# Mutating a minibinder against an archaeal phosphoesterase

The target is a phosphoesterase from Candidatus Bathyarchaeota.

Target sequence: MRLLIVSDIHSNLPALRRVLEDAGPFDAAVCAGDIVGYGPDPGECVGMIEERGFRCVAGNHDAAVVTGDVSGFNPHAAGAVAINERLLDGERRAWLGDLPTGLTFSVEGIEVAVFHGSPHDPLNEYVFPVEAGLRAQAFLDLTGADLLILGHTHVPYVHRLSRRMAVNPGSVGQPRDGDPRASYMVIDVEGGAAAVEHRRVGYDVEEVASRMRRLGLPEMLAVRLFHGW

Starting binder sequence: GGWRIIAEYDALGMKQRLLKESDEEYWVVVQLPYGMKFIFTYDAKTGKLEPWEDAAQKFKPSETERIKEAFLKALKAVQ

Predicted starting complex, target first:
Amino acid sequence: MRLLIVSDIHSNLPALRRVLEDAGPFDAAVCAGDIVGYGPDPGECVGMIEERGFRCVAGNHDAAVVTGDVSGFNPHAAGAVAINERLLDGERRAWLGDLPTGLTFSVEGIEVAVFHGSPHDPLNEYVFPVEAGLRAQAFLDLTGADLLILGHTHVPYVHRLSRRMAVNPGSVGQPRDGDPRASYMVIDVEGGAAAVEHRRVGYDVEEVASRMRRLGLPEMLAVRLFHGW
Amino acid sequence: GGWRIIAEYDALGMKQRLLKESDEEYWVVVQLPYGMKFIFTYDAKTGKLEPWEDAAQKFKPSETERIKEAFLKALKAVQ
């Protein structure tokens, strides 16, 4: 069974399209949150994710667009939330509002858990790569998962503990690891074992930046896309 | 965008990049292991260097002050 794993799409439709093209066939799909925020195309990203039946958790930007609560956001991110809220219709906003903060399911004898931040703080805690390695056993024990999927940091990682693992696919729409290409993972599950492939795919960054500028999104949010910052 | 890289330097054991948009606004991009990039913004009007987003959880205020000291030194060197 092949799982497509994405996170932190951030309203970046060209990046999302390229990921879906590059991934090819898959049996199921997971999004670790932040479908919206920062970028220019929230409605189309939500529509595409819903239509393709992704199993999703809410990220902090998904929650902020629904509630209007931007406490803890910097002014540029808060401005992007406001613009993304205006661009969403009521149906798509309601769909985001129905997302759980944690998700568990079984695949081919593997228990899967998904959170945007962490099992302790699903919306806000950043679990950076080193911390993920140090805390993976505790998280896996707490959740009962064999495969824990996290997002939020926009930095990909894989931490294995025997047959169990904690992964972060990185960001589709706003990488922060110095590579501007969309980041995602494919996980093949067979016979109670999981094999992870991390992938990067280029997309038309200028197209996204141009749309962001026309919508009045903060210039700094467009600039960072060219650099993976 | 008008942002330009105007310096690259090593400070505090980290590679850093200084970007300028205007005489009043700068970025410091700090590189850590795993390719991680963190952004700090400097406002010349207030003299404040502030961590963006995840940088606020990654760096203590005392570390931000040391990054600011390195940034101000680098900025002076290119002016």

Nothing here is measured experimentally; all structures and binding effects are computational predictions.

Mutant 1. Per the model, Gly1Glu with Glu53Trp probably impairs recognition of the target severely. In the starting binder, the Gly1 backbone hydrogen-bonds to target Glu219. Binder Glu53, in the first helix, hydrogen-bonds to target Tyr38 and Asn74 and forms salt bridges with target Arg176 and Arg224. The mutant cannot be placed reliably, so its contacts are unknown, but a bulky, uncharged indole plausibly suits this polar site poorly. The starting design remains the incumbent, the best so far.

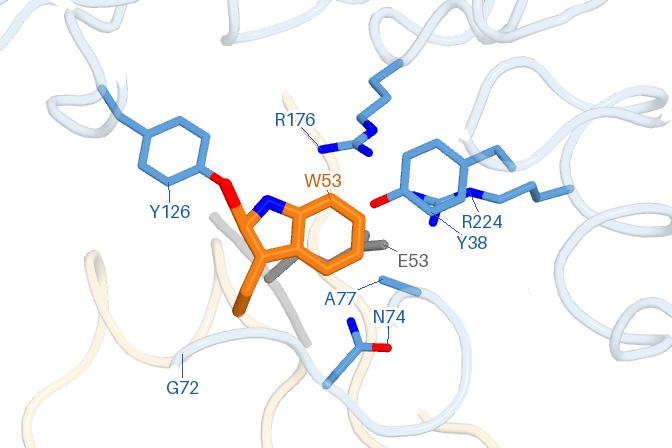
Glu53Trp is shown near target Tyr38, Asn74, Arg176 and Arg224, with the old side chain gray, the new one orange and target residues blue. These views use one predicted model apiece and draw its polar contacts as dashes; only those that persist from model to model count as bonds in the text.

Mutant 2. Glu53Asp with Lys58Arg likely disfavors complex formation. Binder Lys58, also in the first helix, lies against target Phe128 and pairs with target Glu131. Both mutations preserve charge, which suggests that reach or shape matters, although no dependable model of the new complex is available to confirm it. Neither is kept.

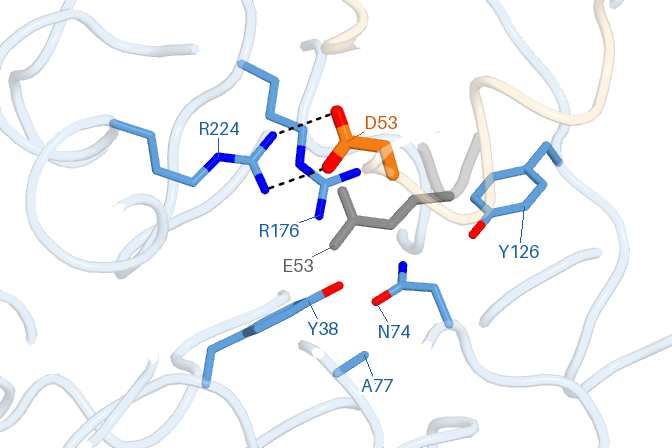
Glu53Asp is shown with target Tyr38, Asn74, Arg176 and Arg224.

Mutant 3. Trp3Val with Lys37Ala is evaluated for its effect on binding, and the prediction is strongly favorable. Binder loop residue 3 leaves target Met220 and Val223 for Glu219. In the binder's fourth strand, Ala37 gives up the lysine's packing against target Gly178 but retains the backbone hydrogen bond to target Arg176 and the contact with target Trp229. Binder Ile5 and Arg17 now also reach that tryptophan, and binder Gln57 meets target Phe128, while binder Tyr34 leaves target Val130. Trimming two large side chains may let the sheet settle more closely, though neither mutation can be credited alone. This mutant becomes the incumbent.

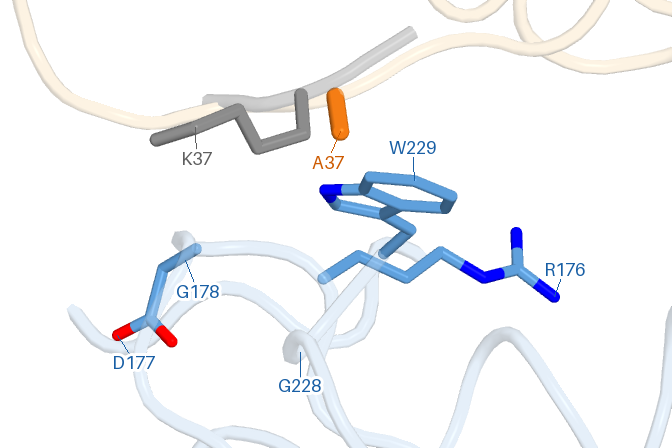
Lys37Ala is shown with target Arg176, Gly178 and Trp229.

Mutant 4. Ala37Leu with Phe38Ile is predicted to render the binder far less potent at binding than the incumbent. Binder Leu37 keeps the alanine's contacts, but Ile38 loses the phenylalanine's hold on target Phe128. Binder Arg17 also parts from target Trp229, and binder Glu53 loses a hydrogen bond to target Asn74. Lost aromatic packing is a reasonable explanation, perhaps compounded by renewed bulk at position 37. The incumbent stays.

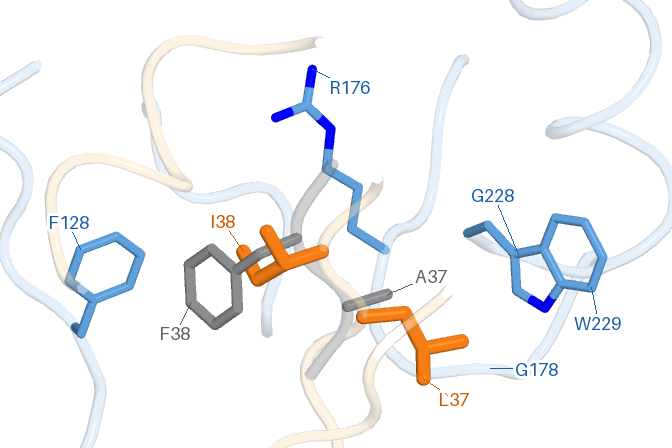
Ala37Leu and Phe38Ile are shown with target Phe128, Arg176 and Trp229.

Mutant 5. Binding is assessed for Thr41Ser with Gln57Ser; this mutant is expected to bind more strongly than the incumbent. In the binder's fourth strand, Thr41 has no stable contact, and Ser41 only grazes target His76. In the first helix, Ser57 loses the glutamine's hydrogen bond to the backbone of target Tyr126 but still rests against that residue and target Phe128. Binder Leu19 gains contact with target Met220, and binder Ile39 and Trp52 with target Arg224, so the benefit may be indirect. Both mutations are carried forward in the new incumbent.

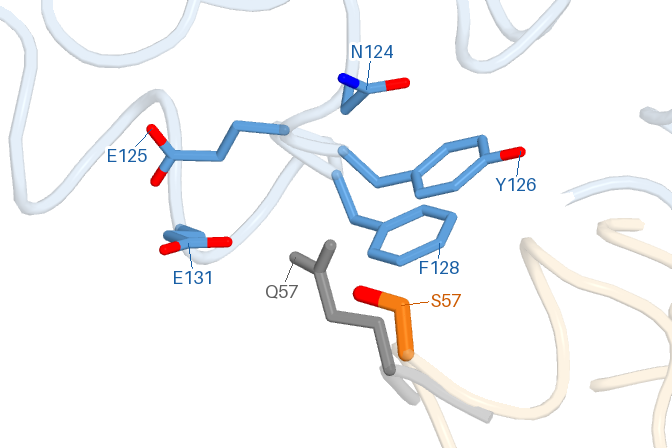
Gln57Ser is shown with target Asn124, Tyr126 and Phe128.

Mutant 6. Per the model, Met36Arg with Trp52Val probably weakens recognition greatly. Binder Met36, in the fourth strand, touches target Pro129 and Val155; arginine leaves the proline and hydrogen-bonds to the backbone of target Arg176. Binder Trp52 spreads from a loop across target Asn74, His76, Met220, Leu221 and Arg224, whereas valine only skims Asn74. New salt bridges from binder Glu53 apparently fail to offset the lost packing. Both mutations are dropped.

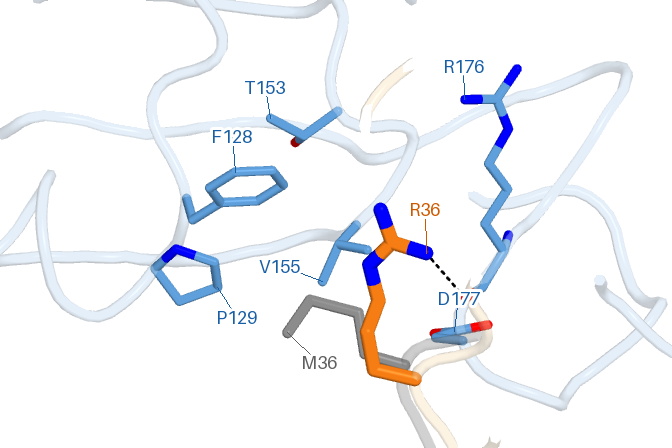
Met36Arg is shown with target Pro129, Val155 and Arg176.

Mutant 7. Glu21Asp with Gly35Glu likely disfavors complex formation, by a wide computed margin. Binder Glu21, in the second strand, hardly reaches target Glu219, while binder Gly35, in the fourth, shares a backbone hydrogen bond with target Gly178. The mutant's placement is uncertain, but a glutamate could crowd this pairing or repel target Asp177. The incumbent is retained.

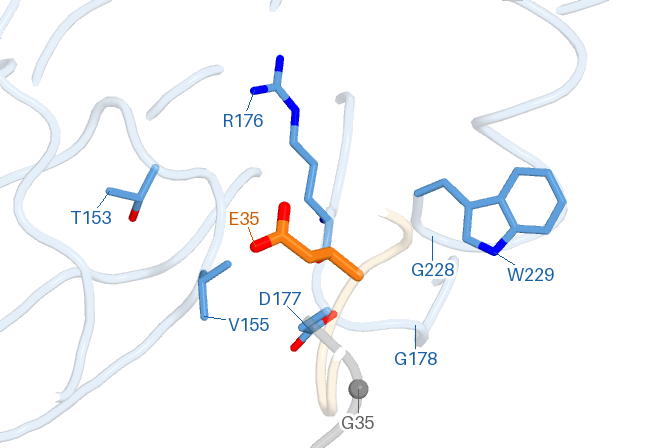
Gly35Glu is overlaid on the earlier design's pose, near target Arg176, Asp177 and Gly178.

Mutant 8. Gly35Arg with Trp52Asn is evaluated for binding, and the computed call is unfavorable. Binder Arg35 lies against target Asp177, but the backbone bond to target Gly178 is gone. Binder Asn52 only brushes target Asn74 and Arg224. Either loss could be responsible, and a new contact between binder Met36 and target Phe128 seems insufficient compensation. Neither mutation is adopted.

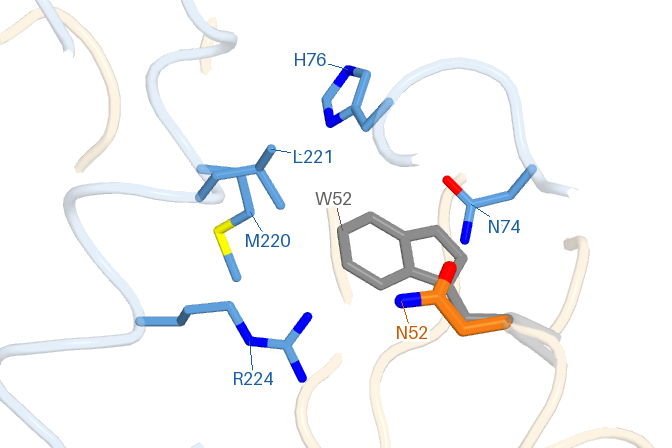
Trp52Asn is shown with target Asn74, His76, Met220, Leu221 and Arg224.

Mutant 9. Ile5Leu with Met36Glu may leave the binder about as potent as the incumbent in predicted binding. Binder residue 5, in the first strand, loses contact with target Trp229, as does binder Leu19 with target Met220. Binder Glu36 still meets target Pro129 and Val155, suggesting that its methylene groups can stand in for those of methionine. The tie leaves the incumbent in place.

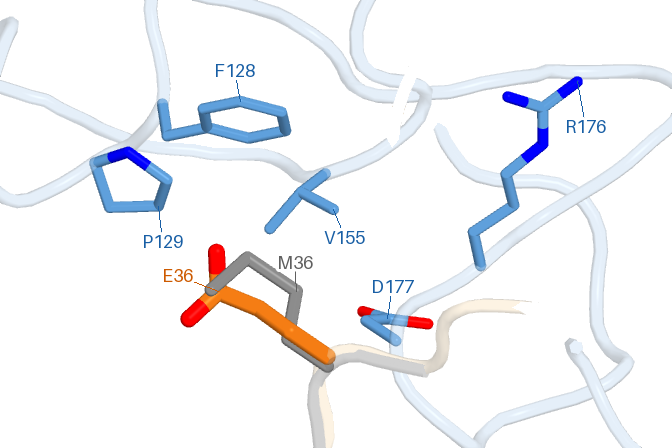
Met36Glu is shown with target Pro129, Val155 and Arg176.

Mutant 10. When Glu53Asp with Thr64Leu is assessed, predicted binding is much weaker than the incumbent's. Binder position 64, in the second helix, makes no lasting contact with either side chain. In the incumbent, Glu53 nestles against target Phe73, Asn74 and Tyr126 and hydrogen-bonds to the asparagine. Aspartate exchanges all this for a salt bridge to target Arg224, and binder Asp54 slips off target Phe128. As in mutant 2, the shorter acid appears to be a poor substitute. The pair is discarded.

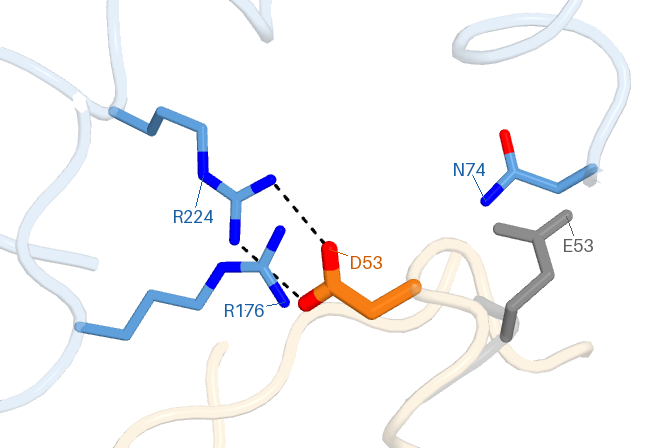
Glu53Asp is shown with target Asn74, Arg176 and Arg224, with the old binder overlaid on the new pose.

Mutant 11. Per the model, Val3Ala with Trp52Tyr probably impairs recognition sharply. Binder Ala3 loses the packing against target Glu219 and scarcely meets target Val223. Binder Tyr52 still touches target Asn74 and His76, hydrogen-bonding to the latter, but misses target Met220, Leu221 and Arg224. Binder Leu19 and Ile39 also lose contacts on that target helix, so a wider loosening may explain the result. The incumbent stands.

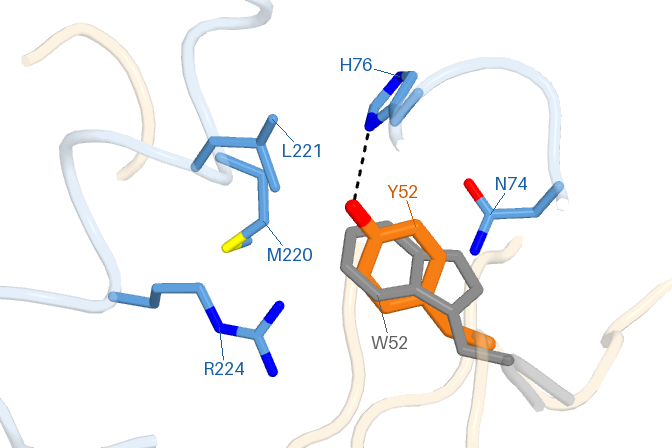
Trp52Tyr is shown with target Asn74, His76, Met220, Leu221 and Arg224.

Mutant 12. Gly1Lys with Trp52Ser likely leaves modelled complex formation about unchanged. At the binder's amino terminus, glycine grazes target Glu219, and lysine adds only a glancing contact with target Arg213. Binder Ser52 gives up the tryptophan's broad packing for a faint touch on target Asn74. The contacts do not explain the tie, which shows that tryptophan is not always required here. Neither mutation is carried forward.

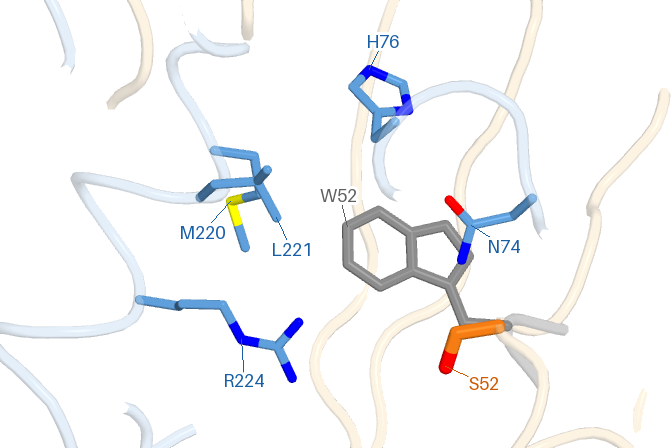
Trp52Ser is shown with target Asn74, His76, Met220, Leu221 and Arg224.

Mutant 13. Met36Gly with Asp54Trp is evaluated, and the predicted effect on binding is unfavorable. Binder Gly36 has no side chain to fill the space by target Pro129 and Val155. In the binder's first helix, Trp54 keeps the contacts with target Tyr126 and Phe128 and adds Thr153, but forfeits the salt bridge to target Arg176. Lost packing, lost charge pairing and a more flexible strand could each contribute. The incumbent is unchanged.

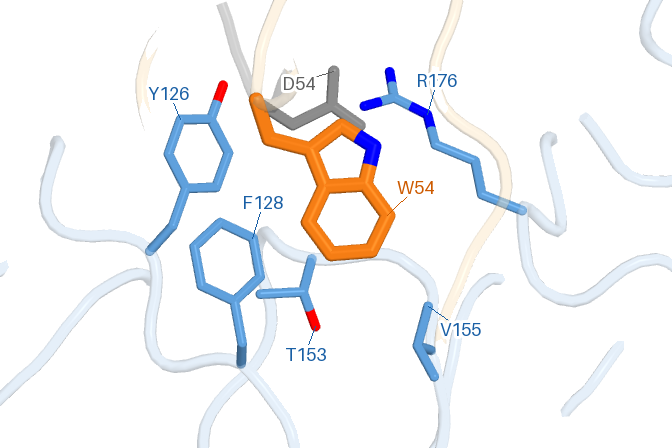
Asp54Trp is shown with target Tyr126, Phe128, Thr153 and Arg176.

Mutant 14. Trp27Leu with Ser57Phe is expected to make the binder much less potent at binding than the incumbent. Binder Leu27, in the third strand, still reaches target Met220. Binder Phe57, despite its ring, loses the serine's contacts with target Tyr126 and Phe128, perhaps because it is too large for the space. Binder Ile39 and Trp52 also withdraw from target Arg224. Both mutations are set aside.

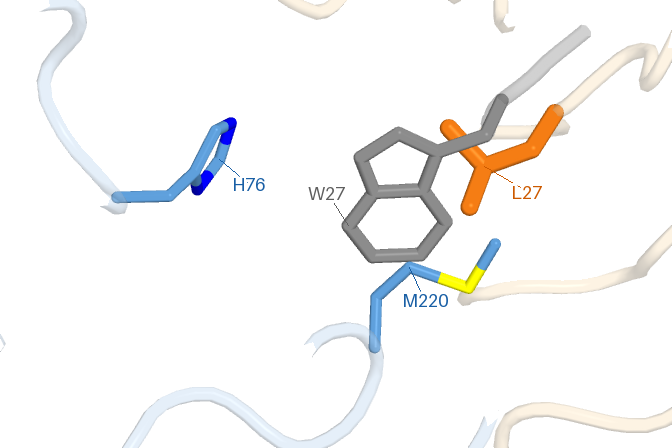
Trp27Leu is shown with target His76 and Met220.

Mutant 15. Binding is assessed for Ile39Val with Ser41Gly; the mutant is predicted to bind about as strongly as the incumbent. In the binder's fourth strand, Val39 keeps target Met220 but loses Arg224. Binder Gly41 gives up a marginal contact with target His76, which gains a hydrogen bond from binder Glu25. These small changes may balance out, and the incumbent remains.

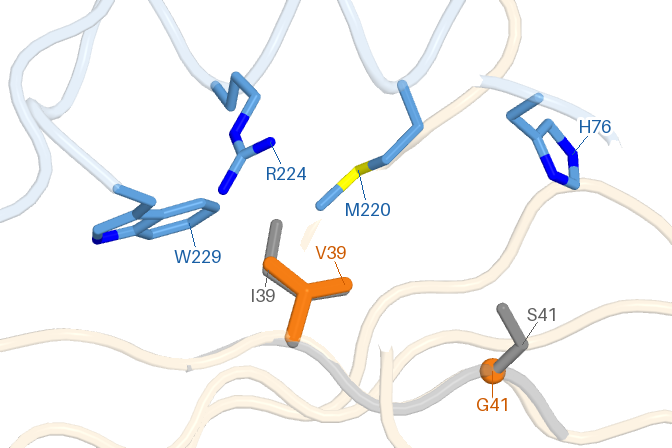
Ile39Val and Ser41Gly are shown with target His76, Met220, Arg224 and Trp229.

The best design overall is mutant 5, which carries Trp3Val, Lys37Ala, Thr41Ser and Gln57Ser. Its interface is modelled with confidence, and its predicted binding is far better than that of the starting design.

Final binder sequence: GGVRIIAEYDALGMKQRLLKESDEEYWVVVQLPYGMAFIFSYDAKTGKLEPWEDAASKFKPSETERIKEAFLKALKAVQ

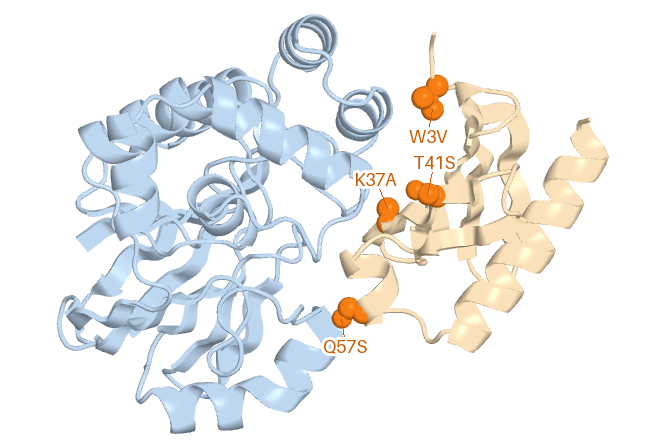
The final complex has the target in pale blue and the binder in pale orange, with side chains that differ from the start as orange spheres.

The predictions favor a binder whose fourth strand pairs with the target backbone, Gly35 with target Gly178 and Ala37 with target Arg176. Mostly nonpolar packing surrounds this pairing. Binder Ile5, Arg17, Leu19 and Val29 cover target Trp229, binder Leu19, Trp27 and Ile39 cover target Met220, and binder Phe38 meets target Phe128. In the binder's first helix, the preference is for a full-length glutamate at 53 to reach target Asn74, an aspartate at 54 to pair with target Arg176, and a small residue at 57 beside target Tyr126 and Phe128.

Of the residues tried at binder position 52, tryptophan covers the most target surface, although one serine mutant ties with it. Leucine at 5, glutamate at 36, valine at 39 and glycine at 41 also appear tolerated. The predictions discourage large charged side chains at 35, bulk at 37 or 57, loss of the ring at 38, and replacement of either acid at 53 or 54. Because every mutant changes two residues, each of these preferences remains an inference.